Side-chain changes in an antibody Fv against a Streptomyces DUF5133 protein

The target was a DUF5133 domain-containing protein from Streptomyces: MAPKADPGVVRELVNRYDTLRSHGVRHTSSSIHPRMEGIVYTLCVLTGTHEESKALAAARGLLARSDPARPPG

The starting Fv, numbered sequentially along each chain, was: VH: EVQLVQSGAEVKKPGSSVKVSCKASGYTFRSYGISWVRQAPGQGLEWMGVILPINGYTNYAQKFQGRVTITADESTSTAYMELSSLRSEDTAVYYCARLAERSLVQLLYWGQGTLVTVSS VL: NFMLTQPHSVSESPGKTVTISCTRSSGSIGNYLVQWYQQRPGSAPTTVIYENDQRLSGVPDRFSGSIDSSSNSASLTISGLKTEDEADYYCQSHNSKDRSVVFGGGTKLTVL

Predicted starting complex, target first:
């Protein structure tokens, strides 16, 4: 069954992720801040993905499609 | 005050199913995940899965995939765990736990537990 | 999948300090959230530490959590031991790759 992610929950998680990144917390190819990794876990579950980059891409795509200010077409 | 009150003890025969309830109070039910954990007699804690009630999304431990179903009813603020095809090794105390906000991995508040005994 | 290894039992006298270790088998423990749970005999677990070192509301400050990257382990430290601290203690962590949530095997703390 395809996951049905609530855009409000996804938006809050992506915002928390972006805030942590903007504050320069640990994020290298081998090291990631635990709070950020916890967000990635949840986004992987909500988007049906198994990798951070795919989870964020799927999450941001979901938000772009559900943004009420986004013009059609 | 967050409270999770679970249904009473059950005795089941092998091959049957059990459905344990977990009634939540003291918080906005749909906003927090509920996880299920079991503990066989004399054994440690074993994670079974989680539901996020706001969208009904579930994630199950691989060991239980295909036998466990976790659901939530927002109208009664109650989560359920159903385990099918019961065997004697499913005898355990089953716990529900409320997660931290926006988390699927941090169990913060626990129910009192429900003993499920599977015997012929 | 990964394992969290804890000593089977530890013991110490009232008023003393005890440390319970939790070693992660794969992946750097410092990259993941670690929780600690207390389970008194006959009771449900309760959460004492979340997010590696944060106490849940109502948990005495003599309970503390820490991470040691060199041994790839987390630790729960209980100072000023009281007889009421006698319980089983479990660590717990996760992995987003396989969506696993894993408990350690548990440690029985005896206060003599």
């Amino acid at each position: 069954m395809a996951p049905k992610a609530d855009p409000g929950v996804v938006r809050e998680l992506v915002n928390r992720y972006d805030t942590l990144r903007s504050h320069g917390v640990r994020h290298t190819s081998s090291s990631i801040h635990p709070r950020m990794e916890g967000i990635v876990y949840t986004l992987c579950v909500l988007t049906g993905t198994h990798e951070e980059s795919k989870a964020l891409a799927a999450a941001r795509g979901l938000l772009a499609r559900s943004d009420p200010a986004r013009p059609p077409g | 005050e967050v409270q999770l009150v679970q249904s009473g003890a059950e005795v089941k025969k092998p091959g049957s199913s059990v459905k344990v309830s977990c009634k939540a109070s003291g918080y906005t039910f749909r906003s927090y995940g509920i996880s299920w954990v079991r503990q066989a007699p004399g054994q440690g804690l074993e994670w079974m899965g989680v539901i996020l009630p706001i969208n009904g999304y579930t994630n199950y431990a691989q060991k239980f995939q295909g036998r466990v179903t976790i659901t939530a009813d927002e109208s009664t603020s109650t989560a359920y765990m159903e385990l099918s095809s019961l065997r004697s090794e499913d005898t355990a105390v089953y716990y529900c736990a409320r997660l931290a906000e926006r988390s699927l991995v941090q169990l913060l508040y626990w129910g009192q537990g429900t003993l499920v005994t599977v015997s012929s | 999948n990964f394992m969290l290894t804890q000593p089977h039992s530890v013991s110490e006298s009232p008023g003393k300090t005890v440390t319970i270790s939790c070693t992660r088998s794969s992946g750097s423990i410092g990259n993941y959230l670690v929780q600690w749970y207390q389970q008194r005999p006959g009771s449900a677990p309760t959460t004492v530490i979340y997010e590696n070192d944060q106490r849940l509301s109502g948990v005495p400050d003599r309970f503390s959590g820490s991470i040691d990257s060199s041994s790839n382990s987390a630790s729960l430290t209980i100072s000023g031991l009281k007889t009421e601290d006698e319980a089983d203690y479990y660590c717990q962590s996760h992995n987003s790759k396989d969506r696993s949530v894993v408990f350690g095997g548990g440690t029985k703390l005896t206060v003599l």

Nothing was measured in the laboratory; all structures and outcomes here were computed predictions.

1. Per the model, heavy-chain Leu52→Met / light-chain Lys97→Thr probably lowered affinity relative to the parent, the best design so far. Leu52 had grazed target Val9 and Leu46, and the Lys97 backbone had hydrogen-bonded to target His50. No reliable pose emerged to explain the loss, and the starting design remained the parent.

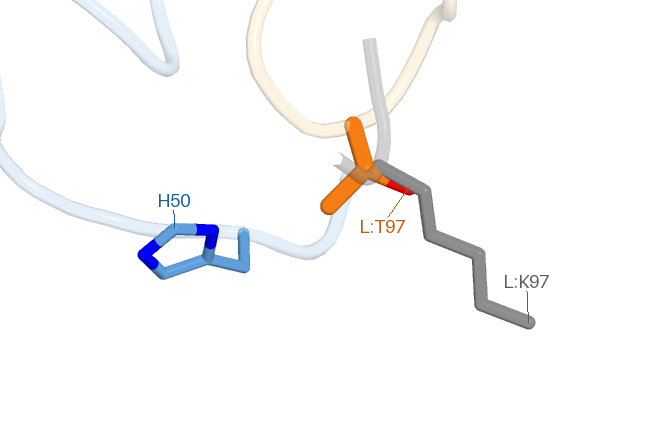
Light-chain Lys97→Thr near target His50, overlaid on the parent's pose, with the old side chain gray, the new one orange and target residues blue. Throughout, dashed lines are the polar contacts of just the one model drawn; the text counts only contacts that most of the models share.

2. Engineered into the parent, light-chain Asn95→Asp tightened predicted binding. In CDR-L3, Asn95 had only brushed target Tyr41, while the aspartate lay near target Glu37. Like charges ordinarily repel, so the contacts did not explain the gain. The change was kept.

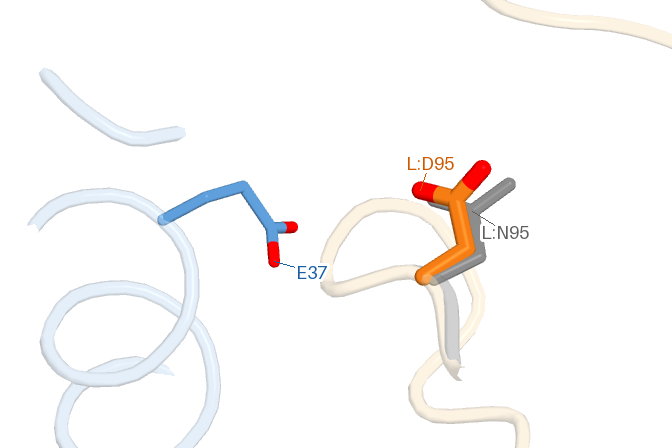
Light-chain Asn95→Asp beside target Glu37.

3. The model suggested that light-chain His94→Arg greatly loosened binding. The histidine had hydrogen-bonded to target Glu37 and rested against target Tyr41. Arginine could in principle pair with glutamate, but the design could not be placed with confidence, perhaps because the longer side chain did not fit. His94 stayed.

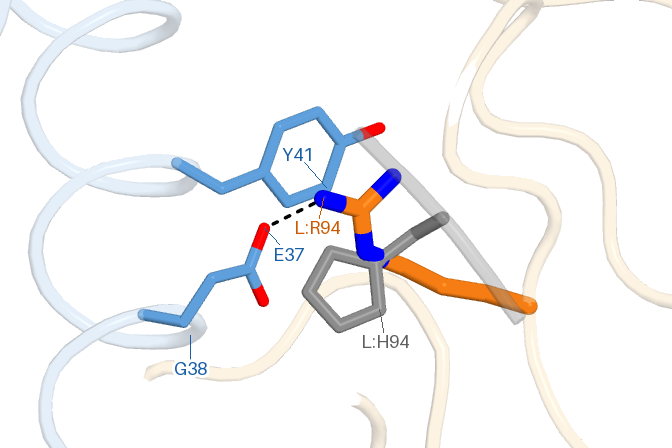
Light-chain His94→Arg with target Glu37, Gly38 and Tyr41.

4. The predicted effect of heavy-chain Asn59→Leu / Arg102→Tyr on binding was positive. Leu59 gave up a hydrogen bond to target Tyr41 but still touched target Val45. In CDR-H3, Arg102 had formed a salt bridge with target Glu12 while sitting near the positive target Arg16. Tyrosine lay against both and reached target Val9 and Leu13, and heavy-chain Glu101 gained a salt bridge to that arginine. Less repulsion and more nonpolar contact may have helped, though neither change was tested alone. Both were carried forward.

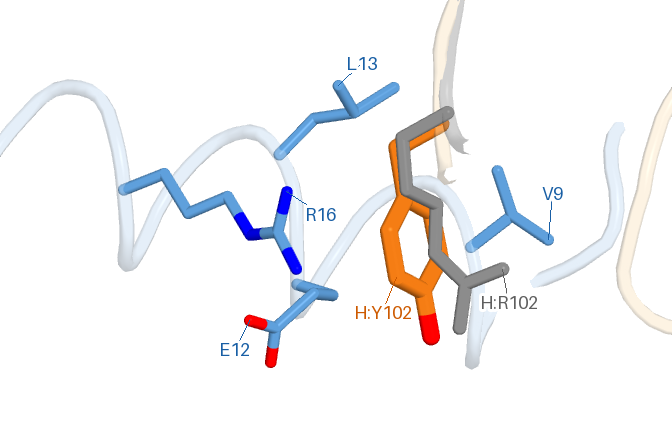
Heavy-chain Arg102→Tyr with target Val9, Glu12, Leu13 and Arg16.

5. When light-chain Asn31→Leu / Ser96→Val was introduced, predicted binding became much looser. In CDR-L1, Asn31 had hydrogen-bonded to target Arg26 and the backbone of target Ser30 and Ile32. Leucine's side chain cannot make such bonds, and it only skimmed the surface. Val96 kept contact with target Tyr41 and added target Cys44. The lost polar network was the likelier cause, but the pair was tested and rejected together.

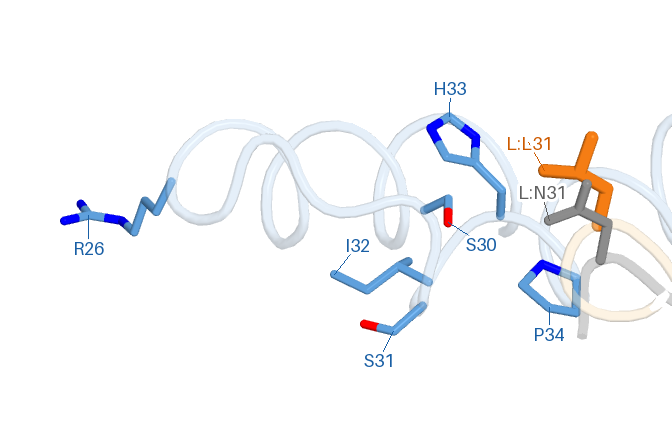
Light-chain Asn31→Leu with target Arg26 and Ser30 through Pro34.

6. Per the model, light-chain Tyr32→Phe / Arg99→Tyr probably reduced affinity. Without its hydroxyl, residue 32 hardly reached target Glu37. Tyr99 retained the arginine's hydrogen bonds to the backbone of target Cys44 and Thr49 but lost the one to target His50. Light-chain Gly30 and Asn31 also let go of target Arg26. Either change could have been responsible, and neither was kept.

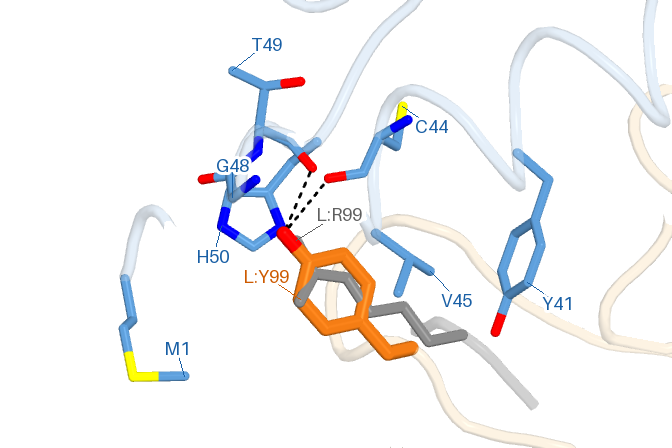
Light-chain Arg99→Tyr with target Tyr41, Cys44, Val45, Thr49 and His50.

7. Built into the parent, heavy-chain Tyr102→Arg / light-chain Ser100→Asp sharply weakened predicted binding. The pair removed the ring lying across target Val9, Glu12, Leu13 and Arg16, and put a charge where serine had lightly touched target Tyr41. Renewed repulsion from target Arg16 was plausible, but there was no dependable pose to check. The parent stood.

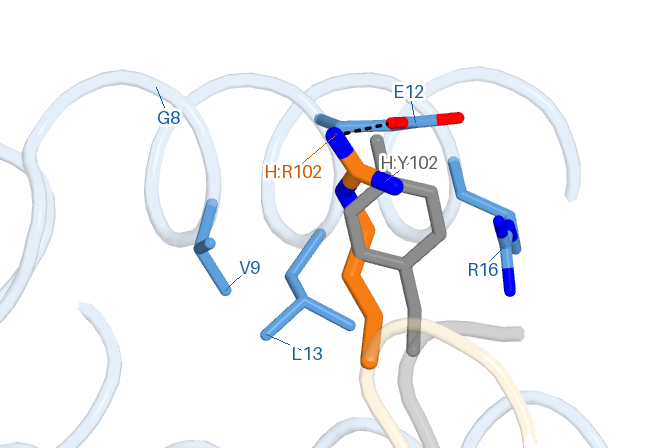
Heavy-chain Tyr102→Arg with target Val9, Glu12, Leu13 and Arg16.

8. The modeled complex suggested that light-chain His94→Leu loosened binding by a large margin. Leucine still met target Tyr41 but could not hydrogen-bond to target Glu37, and CDR-L1 lost its bonds to target Arg26 and Ser30. Since arginine had also fared badly, the position seemed to need a compact polar ring. Histidine was retained.

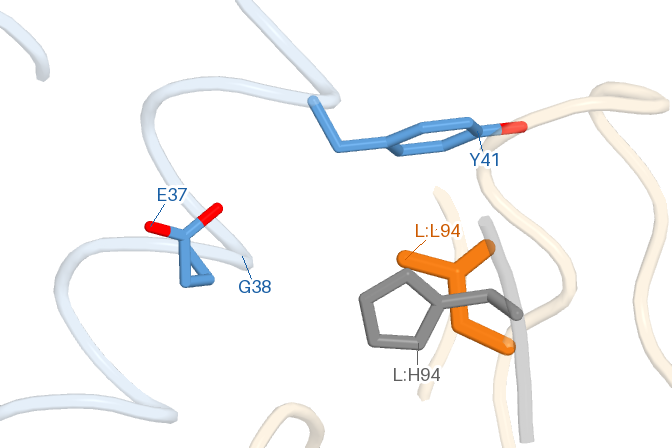
Light-chain His94→Leu with target Glu37, Gly38 and Tyr41.

9. The computed effect of light-chain Arg99→Lys on binding was roughly neutral. Lysine kept hydrogen bonds to target Tyr41 and Thr49 and contact with target Val45, while dropping the bonds to target Cys44 and His50. Another long, positive side chain apparently sufficed, but the parent was not replaced.

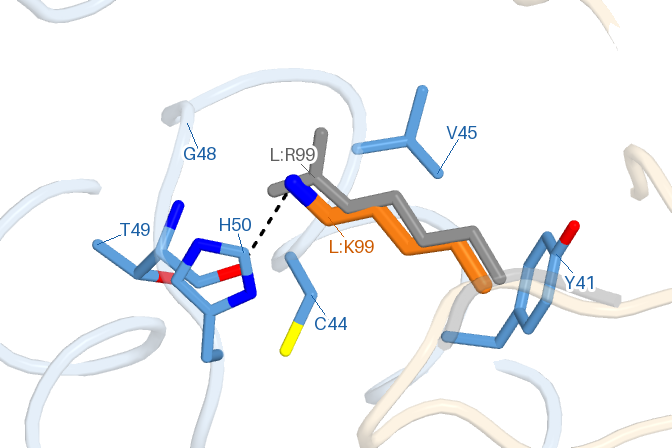
Light-chain Arg99→Lys with target Tyr41, Cys44, Val45, Thr49 and His50.

10. Introducing heavy-chain Ile54→Arg / Ser103→Tyr gave looser predicted binding. Arg54 gained a salt bridge to target Asp6 but lost isoleucine's contact with target Val9. Tyr103 reached target Arg35, Gly38 and Ile39, where serine had only grazed target Thr42. Meanwhile heavy-chain Tyr102 left target Val9, and heavy-chain Glu101 lost its bridge to target Arg16. These losses may have outweighed the new contacts, and both changes were dropped.

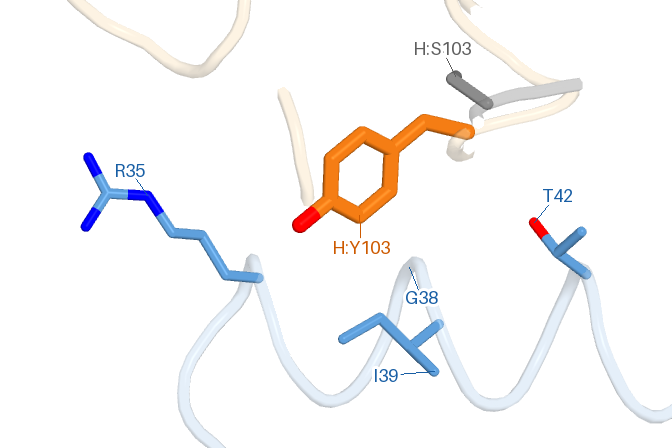
Heavy-chain Ser103→Tyr with target Arg35, Gly38, Ile39 and Thr42.

11. Per the model, light-chain Leu33→Phe probably left affinity about the same. The larger ring kept leucine's contact with target Pro34 and added target Arg35, while the salt bridge from heavy-chain Glu101 to target Arg16 disappeared. The site seemed to tolerate bulk without rewarding it, and Leu33 stayed.

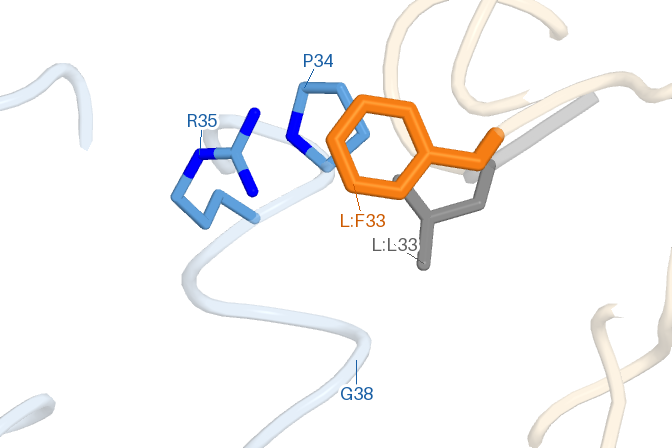
Light-chain Leu33→Phe with target Pro34, Arg35 and Gly38.

12. Engineered into the parent, heavy-chain Leu104→Ile / light-chain Tyr32→Phe loosened predicted binding. Leu104 had lain against Tyr41, Thr42 and Val45 on a target helix; isoleucine, which branches nearer the backbone, lost the threonine contact. Phe32 still met target Glu37. Both designs containing Phe32 had lost ground, but neither isolated it. The parent was unchanged.

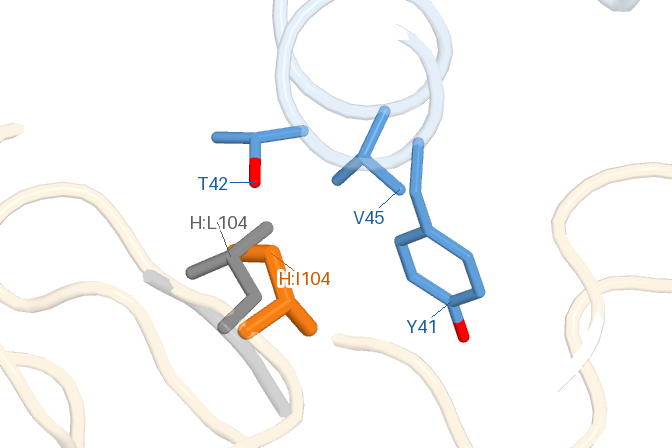
Heavy-chain Leu104→Ile with target Tyr41, Thr42 and Val45.

13. The modeled complex suggested that heavy-chain Tyr57→Ile tightened binding. In CDR-H2, the tyrosine had touched target Val45 and Leu46 and hydrogen-bonded to the valine's backbone. Isoleucine kept only the leucine contact, but heavy-chain Leu59 now reached target Tyr41, and the heavy-chain Tyr102 backbone bonded to target Thr42. The smaller side chain may have let its neighbors settle closer. This design became the parent.

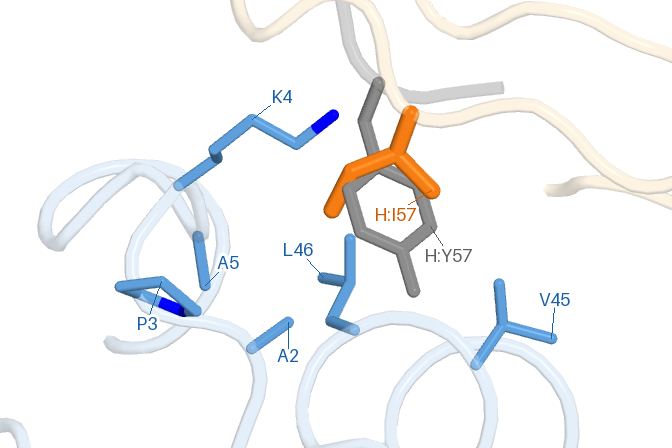
Heavy-chain Tyr57→Ile with target Ala2 through Ala5, Val45 and Leu46.

14. The predicted effect of light-chain Asp98→Thr / Val101→Leu on binding was favorable. Neither residue at position 98 made lasting contact with the target. The longer Leu101 rested against target Tyr41, which valine had scarcely reached, and heavy-chain Asn55 and Ile57 gained contact with target Ala5. Better packing was a reasonable explanation, although removing a charge could also have contributed. Both changes were kept.

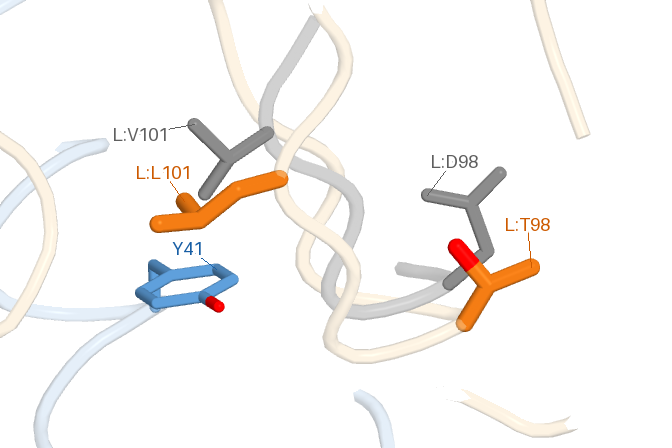
Light-chain Asp98→Thr / Val101→Leu with target Tyr41.

15. With heavy-chain Leu59→Met / light-chain Gly30→Tyr in place, binding was predicted to be weaker. Methionine touched target Val45 as leucine had. Gly30 had bonded to target Arg26 through its backbone; tyrosine also bonded to that arginine and lay against it and target Pro34. However, light-chain Asn31 lost its bonds to target Arg26 and Ser30, suggesting that the ring disturbed its neighbor. Neither change was adopted.

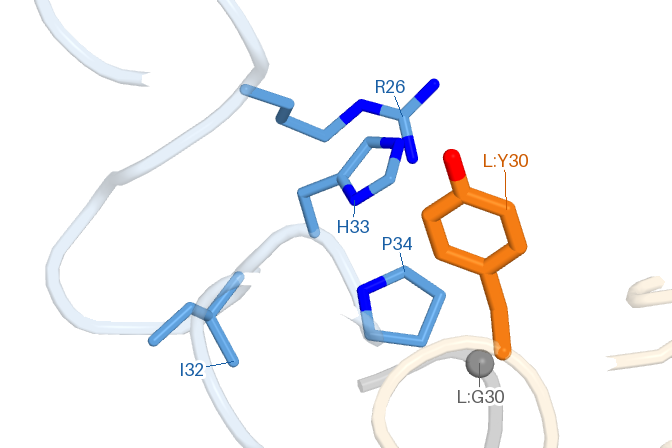
Light-chain Gly30→Tyr with target Arg26, Ile32, His33 and Pro34.

Design 14 was the best overall and was predicted to bind far better than the start, with a confidently modeled interface. It carried heavy-chain Tyr57→Ile / Asn59→Leu / Arg102→Tyr and light-chain Asn95→Asp / Asp98→Thr / Val101→Leu.

Its sequence was: VH: EVQLVQSGAEVKKPGSSVKVSCKASGYTFRSYGISWVRQAPGQGLEWMGVILPINGITLYAQKFQGRVTITADESTSTAYMELSSLRSEDTAVYYCARLAEYSLVQLLYWGQGTLVTVSS VL: NFMLTQPHSVSESPGKTVTISCTRSSGSIGNYLVQWYQQRPGSAPTTVIYENDQRLSGVPDRFSGSIDSSSNSASLTISGLKTEDEADYYCQSHDSKTRSLVFGGGTKLTVL

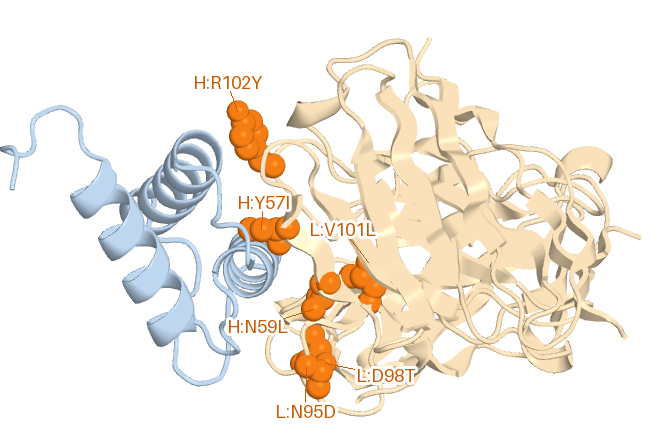
The whole final complex, with the target pale blue, the binder pale orange and side chains that differ from the start as orange spheres.

The predictions favored aliphatic side chains over the target helix bearing Tyr41, Val45 and Leu46, supplied by heavy-chain Ile57, Leu59, Leu104 and Val105 and light-chain Leu101. Around target Val9 and Arg16, they favored designs with uncharged heavy-chain Ile54 and Tyr102. Of these preferences, only Ile57 was tested alone.

In the light chain, the favored contacts were largely polar: Asn31, beside a small Gly30, for target Arg26 and the nearby loop backbone; His94 and Ser96 for target Glu37; and Glu51 for target Arg35. Light-chain position 99 accepted arginine or lysine, and position 95 preferred aspartate for reasons the contacts left open. The predictions argued against replacing light-chain His94 and, less directly, against arginine at heavy-chain 54 or 102 and against bulky or nonpolar changes that cost CDR-L1 its hydrogen bonds.